The target was mRNA interferase.

Target sequence: MTRGEIWWVDFGLAYGSMTQGRRPAIIVQNDNFNASRIMTTVVVPLTTNLILADYKDNLLLEKSVTKLFKDSVALIPQVGSVDKSCLIEKVSKLSPAKMLEISSALSDLLSI

Starting binder sequence: GVEVDATLDKNGEVEAYVIYDGVDTFTVKGNLDRQGDEYPFFARVTDENGKKSYAFYEFKDADDVYKLLDEAESVPMKVALYVTLEALKLQ

Backbone model:
Amino acid sequence: MTRGEIWWVDFGLAYGSMTQGRRPAIIVQNDNFNASRIMTTVVVPLTTNLILADYKDNLLLEKSVTKLFKDSVALIPQVGSVDKSCLIEKVSKLSPAKMLEISSALSDLLSI
Amino acid sequence: GVEVDATLDKNGEVEAYVIYDGVDTFTVKGNLDRQGDEYPFFARVTDENGKKSYAFYEFKDADDVYKLLDEAESVPMKVALYVTLEALKLQ
């Protein structure tokens, strides 16, 4: 897998407001790390609750961009690591232009 | 009509075979697992030519699924939604 791909991910059980269950997510980890022996990657989960696009740093992703049946929202503040074994199946890959938007939102979130 | 032959296992795994309007056939593999008050449903819909489509939506109950059916723009989306309705009956 590479940065910018959307994968079907099994987040498993979580507690609190953490992402759980199976849902699509965007790979945002650097590809040198993705290709390395590190056991984890970093993802941003998606939701179809479009009201959440109004939250700071969240990004609306149109269905034509993601190749999913519905528009979705990238939940930037829910960026997190998953074990690489949690990646079930590749769905699509975002354009470099869309990944620049994702990168900008992550930079703002992380103050970098 | 739409004919759906689906199974739902103890882990929420859904497998289905669908005949749409007596002509087009699809296989569906997905997962139905309740998350608080909602279900996220993610499924792969494969047509008879091997073309894969991916459905992702969240719903609370069958009424939400019927609303999504009214909005569905493609046959594979409708197929996924009919499988969701069948899976809700099986749990």

All structures and changes in binding described here were predicted computationally, and none was measured.

## Mutant 1: Met77Glu

The replacement Met77Glu was made in helix 2 of the starting binder, and the predicted outcome was an improvement in binding. Methionine had rested against target Phe69 and Lys70. Glutamate kept the Phe69 contact and formed a salt bridge with Lys70, which also paired with binder Glu71 and no longer touched binder Leu68. The lysine probably suited acidic partners better than nonpolar ones. This mutant became the current lead.

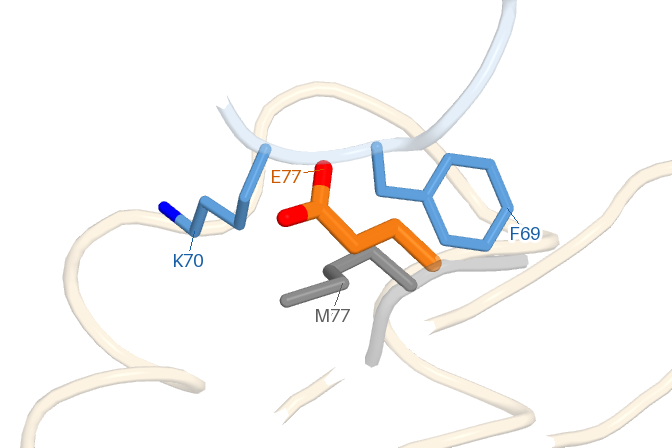
Met77Glu beside target Phe69 and Lys70, with the old side chain in gray, the new one in orange and target residues in blue. Only one of the repeated predictions is pictured each time, with dashes for its possible hydrogen bonds; the text goes by what most predictions agree on, which may be fewer bonds.

## Mutant 2: Phe42Glu

In strand 4, Phe42Glu was predicted to hinder binding severely. Phenylalanine had packed against target Trp8 and Val91, whereas the mutant could not be placed reliably on the target. A carboxylate was presumably a poor substitute for an aromatic ring on this nonpolar patch, where it would have to shed its water. The current lead was kept.

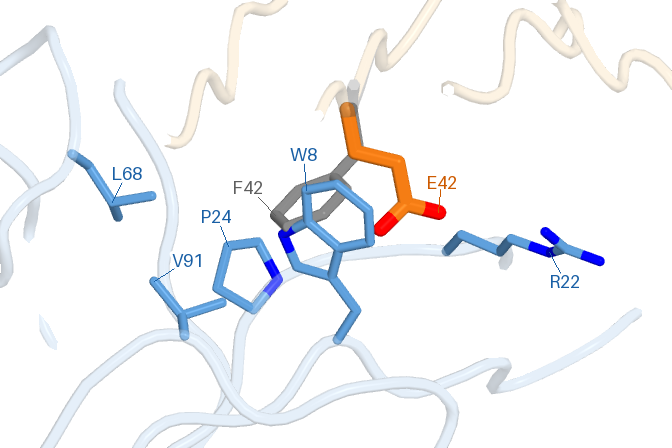
Phe42Glu with target Trp8, Arg22, Pro24, Leu68 and Val91.

## Mutant 3: Glu58Thr

Modeling suggested that, with Glu58Thr in strand 5, the binder retained about the same affinity. Glutamate had formed a salt bridge with target Arg23 and hydrogen bonds with Thr47 and Thr48, including the Thr48 backbone. The shorter threonine bonded only to Thr48, but binder Gln35 gained a hydrogen bond to Arg23, which may have compensated. The replacement was not carried forward.

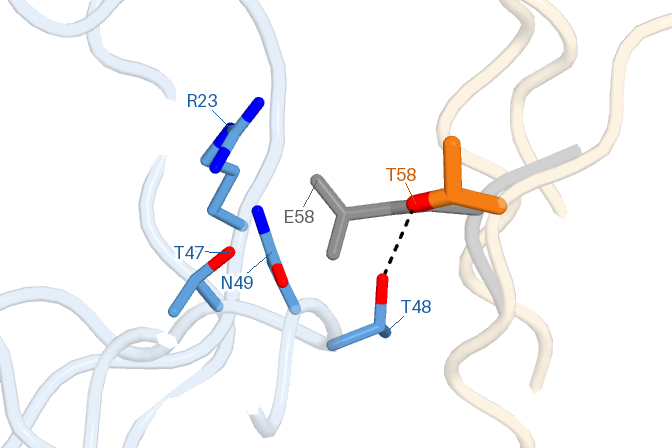
Glu58Thr with target Arg23, Thr47, Thr48 and Asn49.

## Mutant 4: Gly30Met

Gly30Met was introduced into strand 3, and the computed result was a large decline in binding. Glycine had made no persistent contact with the target, and the mutant yielded no dependable complex, so the contacts offered no explanation. A bulky side chain where there had been none may have crowded the binder's fold or the interface. Gly30 was retained.

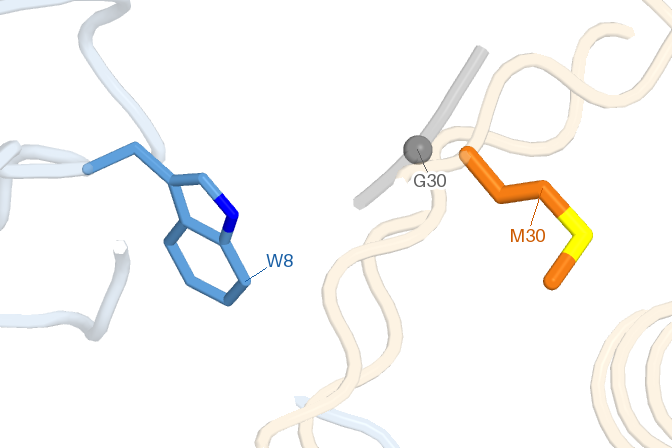
Gly30Met near target Trp8.

## Mutant 5: Gln35Thr

Gln35Thr, in strand 3, was approximately neutral for predicted binding. Glutamine had lain against target Gln20, which threonine only grazed, and the salt bridge from binder Glu77 to target Lys70 was also lost. Neither contact therefore appeared essential in this background. The current lead was unchanged.

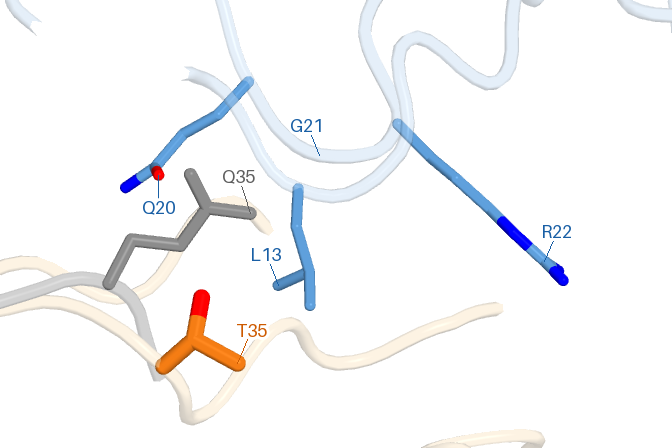
Gln35Thr with target Leu13, Gln20, Gly21 and Arg22.

## Mutant 6: Glu58Gln

With Glu58Gln in strand 5, the binder lost much of its modeled affinity. Glutamate had engaged target Arg23, Thr47 and Thr48, but no reliable bound arrangement emerged with glutamine. Loss of charge alone could not account for this, because uncharged threonine had been tolerated. The amide may have fitted the local hydrogen bonding less well than either a carboxylate or a small hydroxyl. Glu58 was kept.

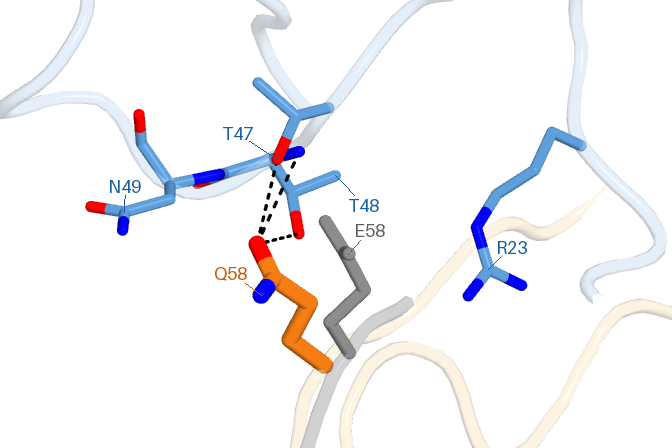
Glu58Gln with target Arg23, Thr47, Thr48 and Asn49.

## Mutant 7: Leu69Asp

The replacement Leu69Asp was made in binder helix 1, and predicted binding declined sharply. The leucine had no lasting contact with the target, yet the mutant's position on the target became uncertain. The effect may have been indirect, since aspartate is poorly suited both to helices and to the nonpolar packing that holds a small fold together. The mutant was set aside.

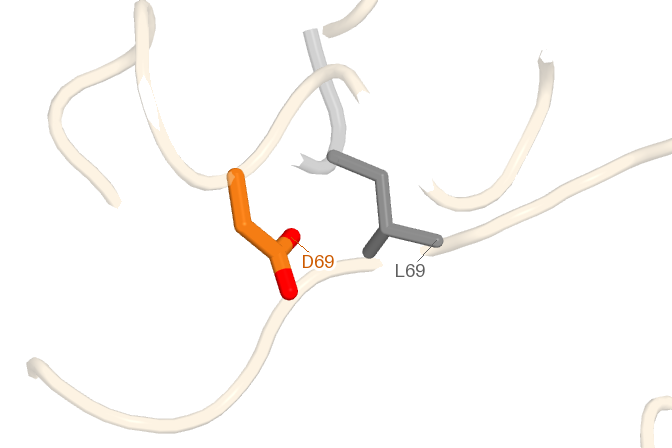
Leu69Asp superimposed on the current lead's pose, with no target residue close enough to be drawn.

## Mutant 8: Tyr54Phe

In strand 5, Tyr54Phe was predicted to have little effect on binding. Tyrosine had packed against target Glu89 and Val91 and hydrogen-bonded to Glu89. Phenylalanine preserved the packing without the hydrogen bond, while binder Lys52 gained a salt bridge to Glu89. The hydroxyl thus seemed dispensable, or else the new ion pair made up for it. The current lead retained Tyr54.

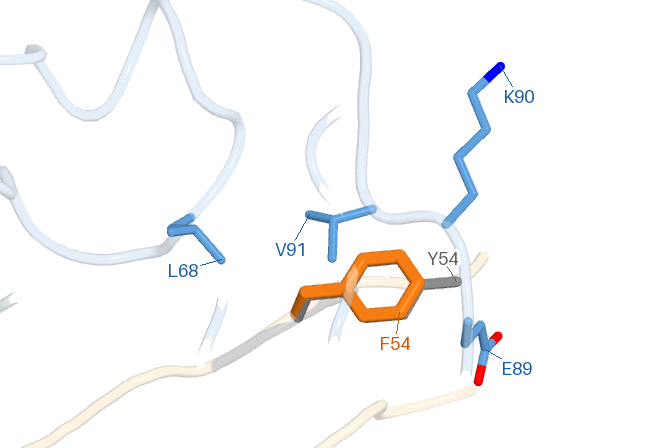
Tyr54Phe with target Leu68, Glu89, Lys90 and Val91.

## Mutant 9: Phe56Val

Modeling indicated that Phe56Val, in strand 5, cost the binder much of its affinity. The phenylalanine ring had sat among target Arg23, Pro24, Leu46, Thr47, Thr48 and Leu68. With valine, no well-defined complex was obtained, probably because the short, branched side chain could not fill this site. The replacement was not adopted.

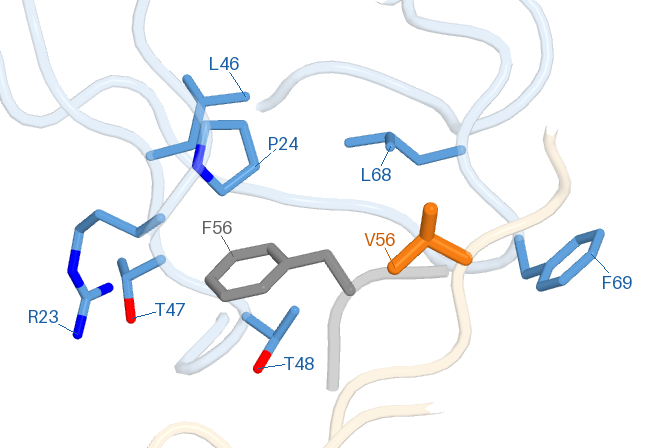
Phe56Val superimposed on the current lead's pose, with target Arg23, Pro24, Leu46, Thr47, Thr48, Leu68 and Phe69.

## Mutant 10: Lys52Thr

Lys52Thr was introduced into strand 5, with essentially no change in computed binding. Lysine had only brushed target Glu89, and threonine made no consistent contact, as would fit a peripheral position. The salt bridge between binder Glu77 and target Lys70 again disappeared without evident cost. The current lead was kept.

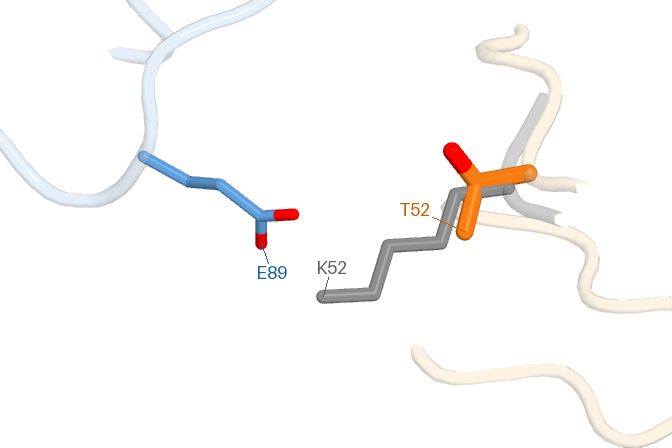
Lys52Thr near target Glu89.

## Mutant 11: Pro76Ile

Pro76Ile, in helix 2, hindered predicted binding. Both residues packed against target Phe69. Binder Glu77 lost its salt bridge to target Lys70, but the same loss had accompanied neutral replacements, so the contacts did not readily explain the decline. Proline's constrained backbone may have helped to position this helix against the target loop. Pro76 was retained.

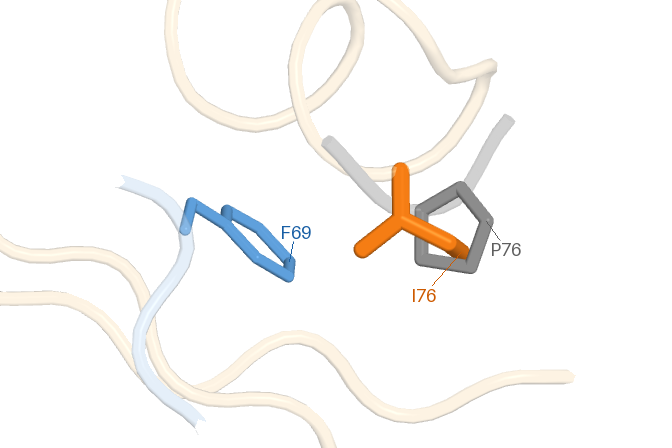
Pro76Ile beside target Phe69.

## Mutant 12: Pro40Val

With Pro40Val in strand 4, the binder gained substantially in modeled affinity. Valine, like proline, made only glancing contact with target Arg22 and Arg23, and the differences lay elsewhere. Binder Asn31 now packed against target Trp8, and binder Asp33 and Gln35 hydrogen-bonded to the Arg22 backbone. Packing was lost between binder Gln35 and target Gln20, and between binder Tyr57 and target Phe69.

Valine favors β-strands and has the backbone NH that proline lacks, so it may have made the sheet more regular and settled strand 3 against the target. This mutant, carrying Met77Glu + Pro40Val, became the current lead.

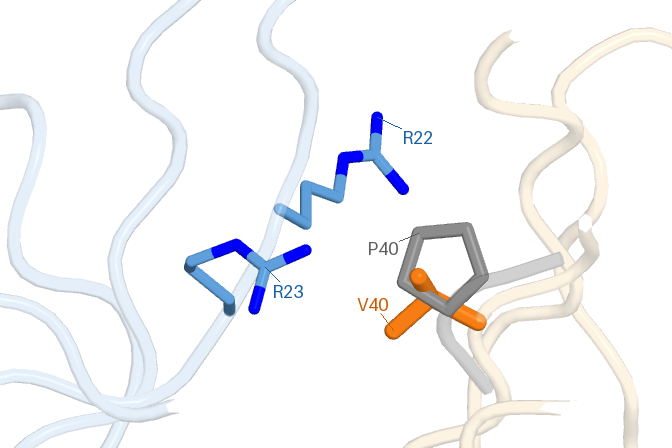
Pro40Val with target Arg22 and Arg23.

## Mutant 13: Asn31Thr

The replacement Asn31Thr was made in strand 3, and predicted binding improved. Threonine lay against target Trp8 and Arg22, as asparagine had. Binder Asn11 gained a backbone hydrogen bond with Arg22, and binder Asp33 gained a salt bridge to that arginine and packing against target Gly21. Binder Gln35 lost its bond to the Arg22 backbone. The preference of β-branched threonine for strands may have steadied this region. Asn31Thr was incorporated into the current lead.

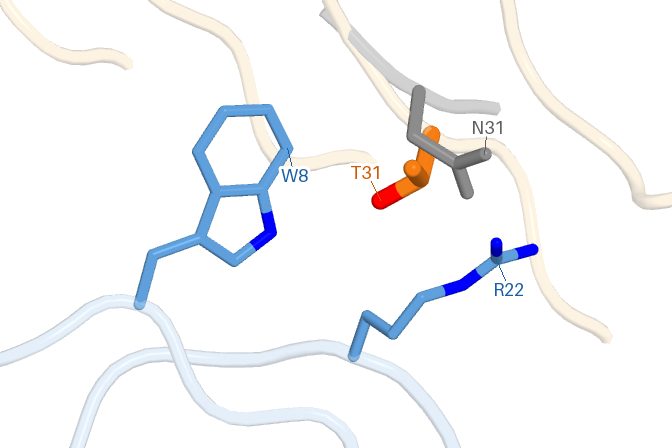
Asn31Thr with target Trp8 and Arg22.

## Mutant 14: Glu13Tyr

In strand 2, Glu13Tyr was computed to be roughly neutral for binding. Glutamate had formed a salt bridge with target Arg22, which tyrosine scarcely touched. Binder Asp33 also paired with this arginine and may have made the charge at position 13 redundant. The replacement was not carried forward.

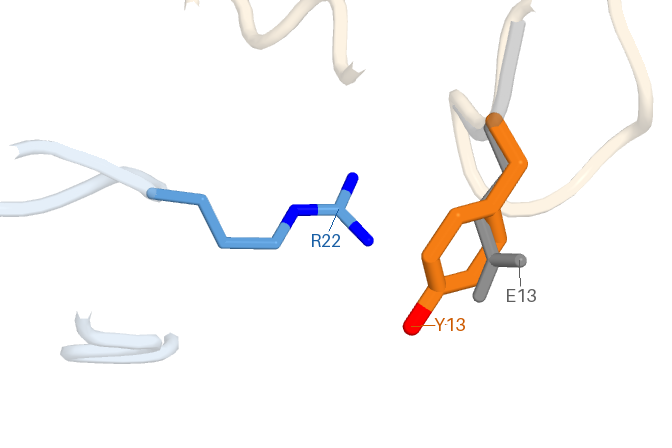
Glu13Tyr near target Arg22.

## Mutant 15: Gly36Tyr

Modeling suggested that the binder's affinity stayed about level after Gly36Tyr, a replacement in a loop. Glycine had made marginal contact with target Gln20, and tyrosine found no stable partner on the target. The added ring probably lay clear of the interface. The current lead was unchanged.

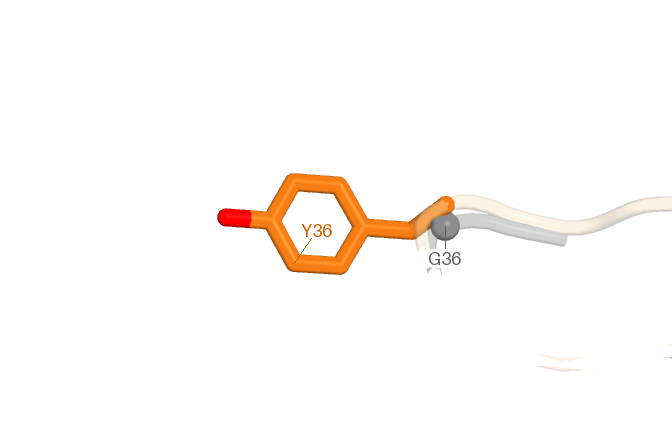
Gly36Tyr, with no target residue near enough to be shown.

## Mutant 16: Phe56Trp

Phe56Trp was introduced into strand 5, and the predicted outcome was a large decline in binding. Tryptophan kept the contacts with target Pro24, Leu46, Thr47, Thr48 and Leu68, but touched Trp8 instead of Arg23. Binder Tyr57 regained contact with target Phe69. However, binder Asn11 lost its hydrogen bond with target Arg22, and binder Thr31 and Asp33 no longer packed against target Trp8 and Gly21, respectively. The larger ring may have displaced this side of the binder. Together with the valine mutant, this suggested a site closely matched to the size of phenylalanine, which was retained.

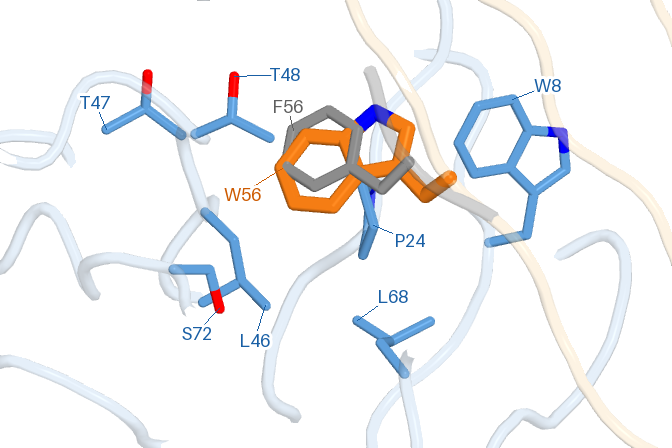
Phe56Trp with target Trp8, Pro24, Leu46, Thr47, Thr48, Leu68 and Ser72.

## Final design and interface preferences

The best design carried Met77Glu + Pro40Val + Asn31Thr. It was predicted to bind far better than the starting binder, and its interface was modeled with confidence.

Final binder sequence: GVEVDATLDKNGEVEAYVIYDGVDTFTVKGTLDRQGDEYVFFARVTDENGKKSYAFYEFKDADDVYKLLDEAESVPEKVALYVTLEALKLQ

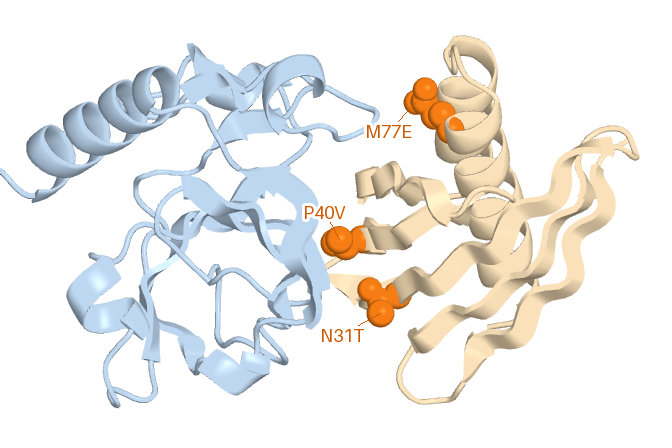
The final complex, with the target in pale blue, the binder in pale orange and the side chains introduced by Met77Glu + Pro40Val + Asn31Thr as orange spheres.

The predictions favored a β-sheet that presented aromatic rings at the center of the interface. Binder Phe42 covered target Trp8, Pro24, Leu68 and Val91, while binder Phe56 occupied the site lined by target Arg23, Pro24, Leu46, Thr47, Thr48 and Leu68. At binder position 54, either tyrosine or phenylalanine served against target Glu89 and Val91.

Around this center, the models preferred the β-branched residues valine at position 40 and threonine at 31, which apparently helped strand 3 to meet target Trp8, Gly21 and Arg22. They also favored proline at 76 against target Phe69, glutamate at 77 beside target Lys70, and glutamate or threonine at 58 to hydrogen-bond with target Thr48. Individual salt bridges were often expendable, and binder positions 13, 35, 36 and 52 each tolerated the one replacement tested.

The changes to avoid, according to the predictions, were a negative charge at binder position 42 or 69, a smaller or larger side chain at 56, glutamine at 58, added bulk at Gly30 and isoleucine in place of Pro76.